# Side-chain changes in a minibinder for a winged helix-turn-helix protein

The target is a winged helix-turn-helix domain-containing protein from Providencia.

Target sequence: MTDLPTVQNLMDNIDYNEKESMILLSGNVVYNPLKRTLSREKNVVNLSENESCLLKLLLIKTNSKREVMYEIWEKRGTIVTESSYYKLVRQLRQSFKKVDSMKI

Starting binder: MIILIPSPEVSKRAKKLKKFLKIQEIIDKIVDKIKKEIKKKAKEEDDEEEEEAIEILDKIMMFLQDKVDDQFFSSL

Predicted starting complex, target first:
Amino acid sequence: MTDLPTVQNLMDNIDYNEKESMILLSGNVVYNPLKRTLSREKNVVNLSENESCLLKLLLIKTNSKREVMYEIWEKRGTIVTESSYYKLVRQLRQSFKKVDSMKI
Amino acid sequence: MIILIPSPEVSKRAKKLKKFLKIQEIIDKIVDKIKKEIKKKAKEEDDEEEEEAIEILDKIMMFLQDKVDDQFFSSL
């Protein structure tokens, strides 16, 4: 149960929220995992592949920072430092600011 | 096309993520301000002291960011 069903449950949860649905975040912000967009009313911000992957991982399941870095970079053969992770967090934060336009 | 109301777990994580991003922003802003002050003083005195001070500040920033991340991930 904890081996195969646990991995499948994580994949199912990601697919359930990602495939044909948008996710309503706080306020009026909607995240579309398929298009990799954040939107609020008429404002649409495109997320990079890494930004969208980060946001999806943080919303859908419990992770460690190490697991997040693995899923985003090391799984694809890229070795990065924690500086790259914090730069990505900053980029995602800036994307939220863009879609909100009124937040600092 | 169909907007789903997120599960309670996803909604809880979205709120924690918002707080996490805000705390990380505060750390970034504080560090940027201190770097600017260090650069002002280095123009007046010594470039080697500037490099050492920046290096120490970067280590402190990484330490703080790591502690904030640990608390965020353990709270999930």

All structures and outcomes here are computed predictions, not measurements.

## Round 1

Q: How does L21F+F73M affect the starting binder?

A: Predicted binding is stronger, and both changes are kept. Binder F21 retains leucine's contacts with target R93 and F96 and adds L92, so the ring may fill this site better. Binder M73 still meets target L58 and N63 but gives up S64, K65 and V68. Neither change is tested alone.

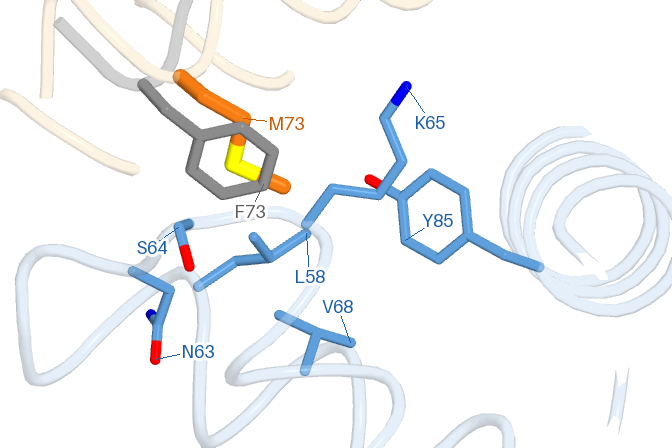
F73M near target L58, N63 and K65, with the old side chain gray, the new one orange and target residues blue. In every panel, a dashed line is a polar contact in that particular model; some don't hold up in repeat predictions, and the text doesn't count them.

## Round 2

Q: What does K18Y+L76Y do to the best design so far?

A: The pair is predicted to be neutral and is dropped. In the binder's first helix, K18 only grazes target S26, whereas Y18 rests against target F96. At the binder's tail, position 76 loses a backbone hydrogen bond with target T62. Gain and loss may cancel.

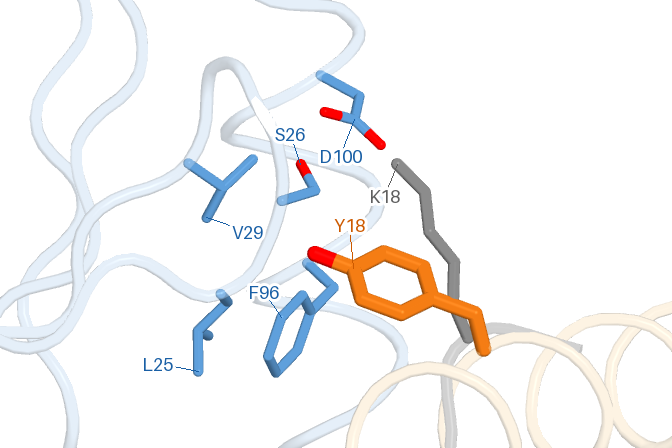
K18Y beside target S26 and F96.

## Round 3

Q: How does A14I+D69N fare?

A: It comes out ahead in the prediction and is carried forward. Binder A14 scarcely reaches target L25 and L59, while I14 nestles against both, plausibly burying more nonpolar surface. In the binder's second helix, N69 keeps aspartate's hydrogen bond to target Y85 and its contacts with Y85 and Y86, so these apparently need no negative charge.

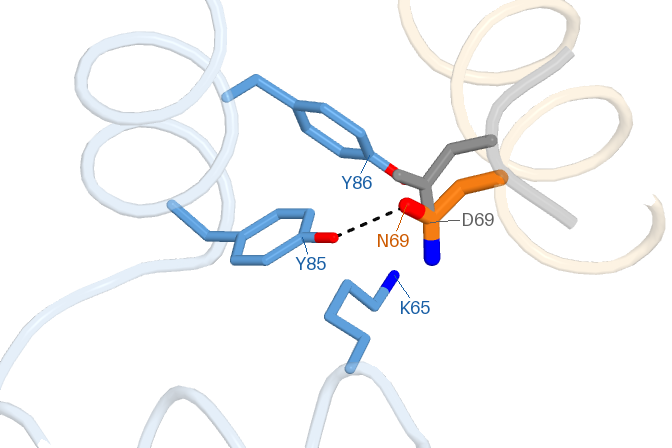
D69N beside target K65, Y85 and Y86.

## Round 4

Q: What follows from I2E+D66I?

A: Predicted binding is weaker, so the pair is discarded. On the binder's strand, E2 keeps a backbone hydrogen bond with target M22 but loses one with E20. Binder I66 leans on target Y86, forfeiting aspartate's hydrogen bond to that tyrosine and its salt bridge with target K65. Binder M62 and Q65 also lose touch with target Y86. Losses at either site could be responsible.

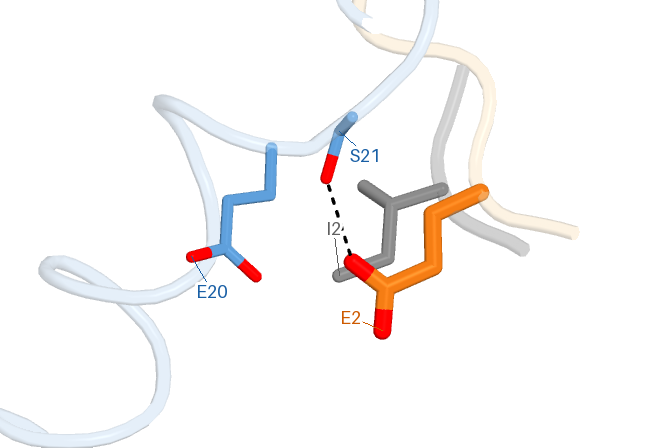
I2E near target E20 and S21.

## Round 5

Q: What is the effect of R13Q+N69G?

A: It is predicted to be strongly deleterious and is rejected. Binder Q13 preserves arginine's contacts with target L59 and K61 and adds a hydrogen bond to T62. Binder G69, lacking a side chain, loses its hold on target Y85 and Y86. Glycine also tends to destabilize helices, making it the likelier cause.

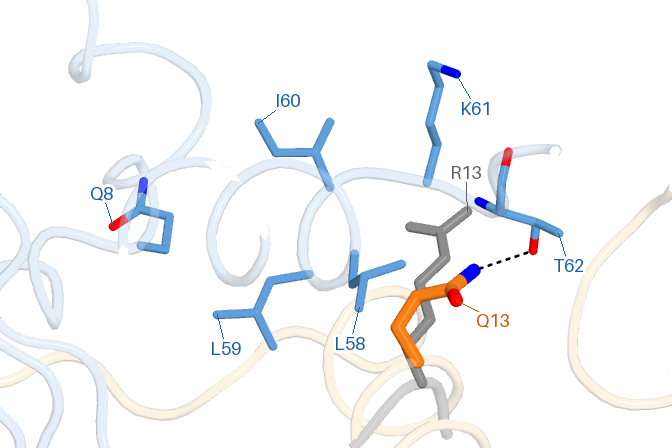
R13Q beside target L59, K61 and T62.

## Round 6

Q: What does Q24T do on its own?

A: It outperforms the best design so far in silico and is adopted. In the binder's first helix, Q24 lies against target R93, whereas T24 forms a hydrogen bond to it. The short hydroxyl side chain may suit this arginine better, even though binder E25 exchanges its salt bridge to target R93 for simple contact.

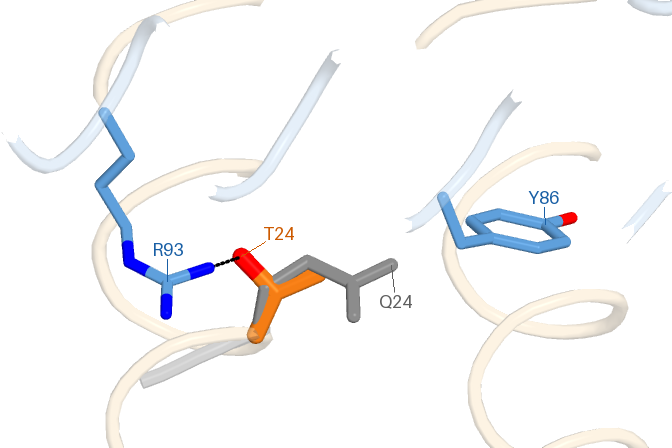
Q24T near target Y86 and R93.

## Round 7

Q: How does the design respond to L4H+F20D?

A: Predicted binding is much weaker, and neither change stays. Binder H4 keeps the strand's backbone hydrogen bonds with target M22 and L24 and adds a hydrogen bond to S21. Binder D20 loses phenylalanine's contact with target V89, and the binder shifts on the target. A charge facing that nonpolar valine is a plausible cause, though the histidine may contribute.

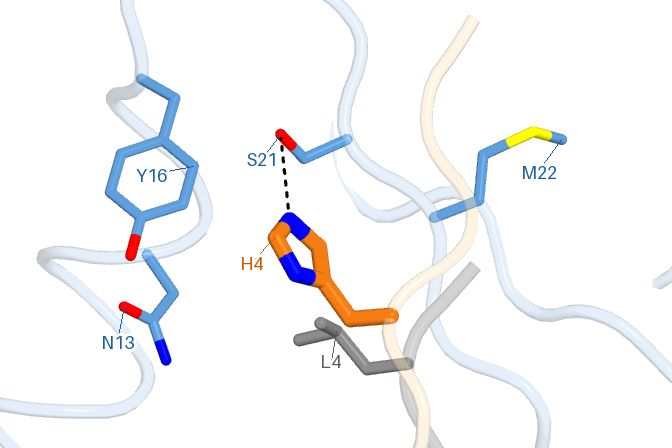
L4H beside target S21 and M22.

## Round 8

Q: Where does I2N+Q65L leave the design?

A: The pair is predicted to be beneficial and is retained. Binder position 2 still pairs through its backbone with target E20 and M22, and position 65 still touches and hydrogen-bonds to target Y86. These unchanged contacts do not explain the gain. Elsewhere, binder F21 reaches target V89 and binder D66 adds a backbone hydrogen bond with target Y86, which may help.

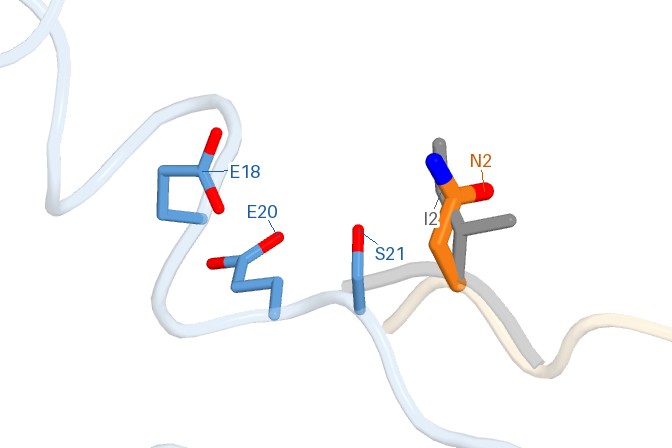
I2N near target E18, E20 and S21.

## Round 9

Q: What happens with N69G+L76E?

A: It falls far behind in the prediction and is set aside. Binder G69 again lets go of target Y85 and Y86, while binder E76 loses the backbone hydrogen bonds with target T62. Both pairs containing N69G fare much worse, whereas the tail's loss of contact is tolerated in round 2. This points to position 69 without proving it.

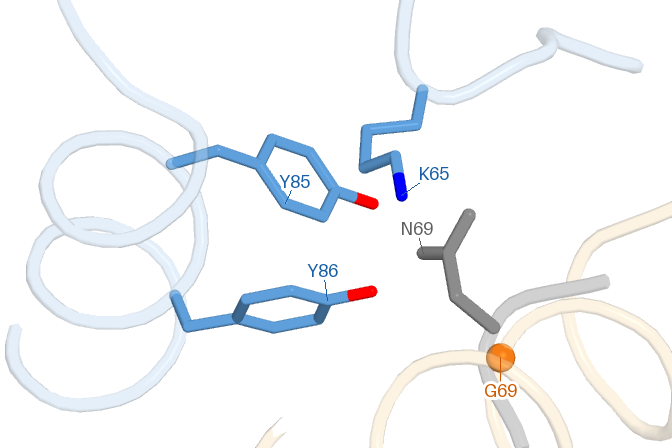
N69G beside target K65, Y85 and Y86.

## Round 10

Q: What comes of the charge reversal E9R?

A: Predicted binding is stronger, and the change joins the best design so far. Binder E9, early in the first helix, has no lasting partner, but R9 donates a hydrogen bond to the backbone of target I60. Nearby, binder R13 gains one to the backbone of target L58. Arginine's reach and donor groups probably suit the carbonyls at the end of this target helix.

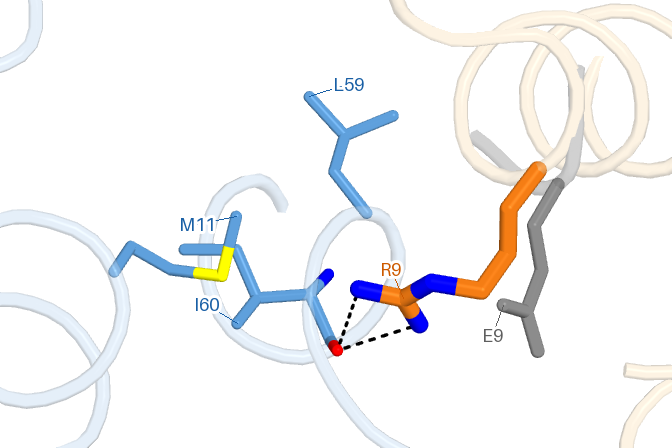
E9R near target L59 and I60.

## Round 11

Q: How does I3P+E25D compare?

A: Predicted binding is about the same, so the pair is left out. Binder P3 keeps isoleucine's contacts with target M22 and V30 but loses L24, and binder N2 loses its backbone bond to target M22. Binder D25 retains the salt bridge with target K97 and adds one with R93, perhaps offsetting the strand's losses.

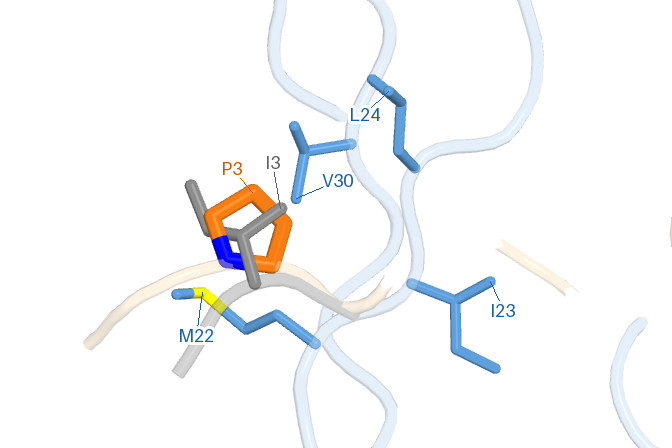
I3P beside target M22, L24 and V30.

## Round 12

Q: What does F21R+D28E produce?

A: It underperforms severely in silico and is rejected. Beforehand, binder F21 sits against target L92, R93 and F96, and binder D28 forms salt bridges with target R90 and R93. The variant cannot be placed reliably, so its contacts are unknown. Arginine would plausibly be unwelcome in a nonpolar site bordered by positive charge, but the longer acid may also matter.

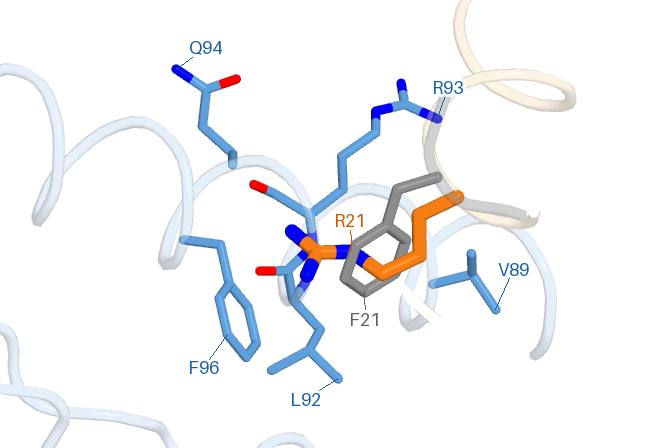
F21R laid onto the earlier design's pose, near target L92, R93 and F96.

## Round 13

Q: What results from I3P+V10I?

A: The prediction comes out level, and neither change is kept. Binder V10 touches target L59, while the larger I10 also reaches target I23 and L25. Binder P3, however, loses steady contact with the target, and binder N2 again loses its bond to target M22. Fuller helix contact may balance a looser strand.

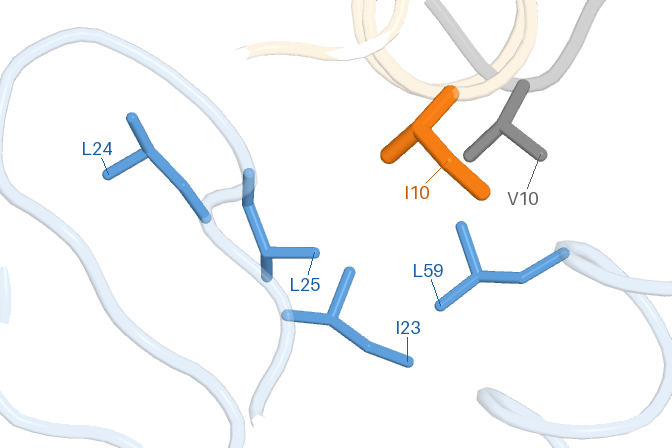
V10I among target I23, L25 and L59.

## Round 14

Q: How does M62L alone perform?

A: It is predicted to be neutral, so methionine stays. In the binder's second helix, M62 touches target E82 and Y86, while L62 meets only the tyrosine. The contact with target E82 therefore seems to contribute little.

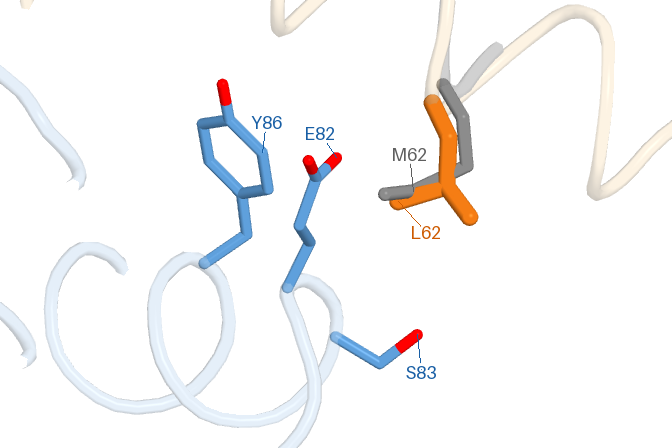
M62L near target E82, S83 and Y86.

## Round 15

Q: What does combining V10I+K18F do?

A: Predicted binding is essentially unchanged, and the pair is dropped. This time binder I10 merely brushes target L59, so its wider contacts in round 13 look unreliable. Binder F18 trades lysine's hydrogen bond to target S26 for contact with S26 and F96, possibly an even exchange.

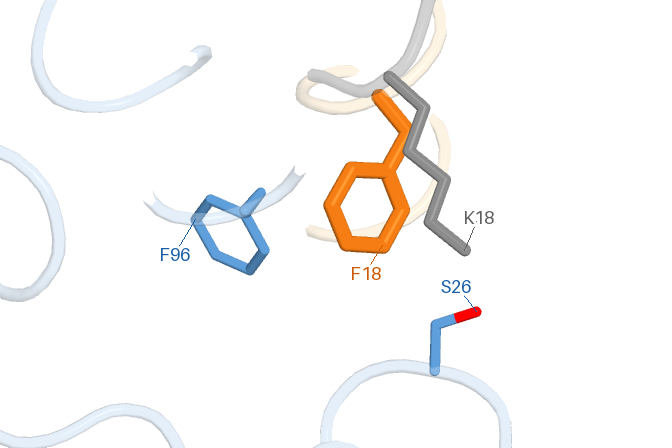
K18F beside target S26 and F96.

## Round 16

Q: How does I3P+K18F turn out?

A: It roughly ties in silico and is not adopted. Binder P3 here retains contact with target M22, L24 and V30, though binder N2 once more loses its bond to target M22. Binder F18 again swaps a hydrogen bond for contact with target S26 and F96, with no evident net benefit.

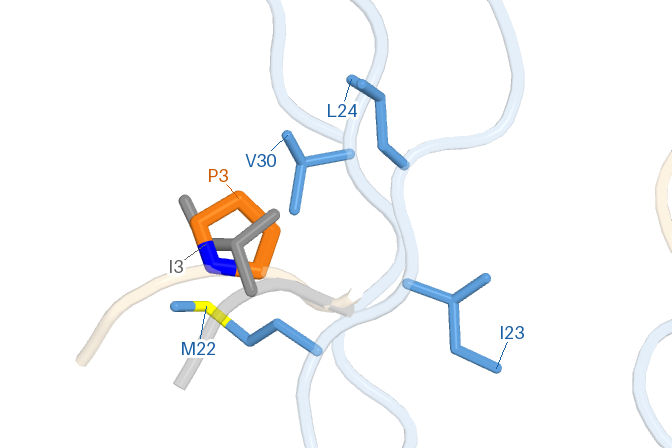
I3P near target M22, I23, L24 and V30.

## The resulting design

The best design overall comes from round 10 and carries I2N+E9R+A14I+L21F+Q24T+Q65L+D69N+F73M. Its predicted binding is much stronger than the starting binder's.

Final binder: MNILIPSPRVSKRIKKLKKFFKITEIIDKIVDKIKKEIKKKAKEEDDEEEEEAIEILDKIMMFLLDKVNDQFMSSL

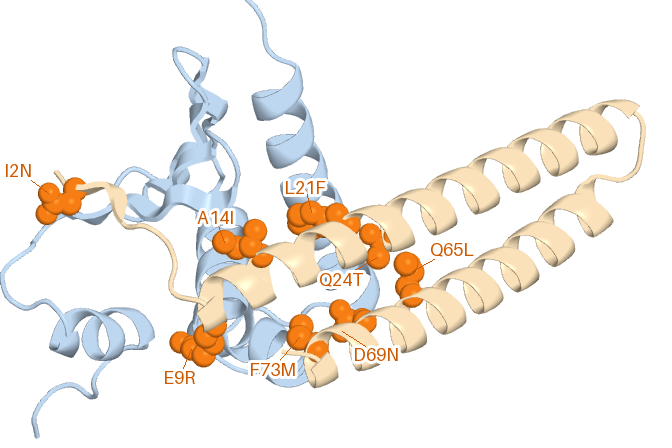
The final complex, with the target pale blue, the binder pale orange and side chains that differ from the start as orange spheres.

## What this target wants

Along the binder's first helix, the predictions favor substantial nonpolar side chains: I14 against target L25 and L59, F20 against target V89, and F21 against target L92 and F96. They also favor arginine at binder position 9 for the backbone of target I60, and threonine at 24 for target R93, the only gains traced to single changes. Acids at binder positions 25 and 28 complement target R90, R93 and K97.

In the second helix, the favored design meets target Y85 and Y86 with binder N69, target Y86 with binder L65, target K65 with binder D66, and target L58 with binder F72 and M73. The binder's strand pairs through its backbone with target M22 and L24.

The predictions disfavor glycine at binder position 69, and probably aspartate at 20, arginine at 21 and isoleucine at 66, although each is seen only in paired changes. Proline at 3, isoleucine at 10, an aromatic ring at 18 and leucine at 62 appear tolerated but bring no predicted advantage.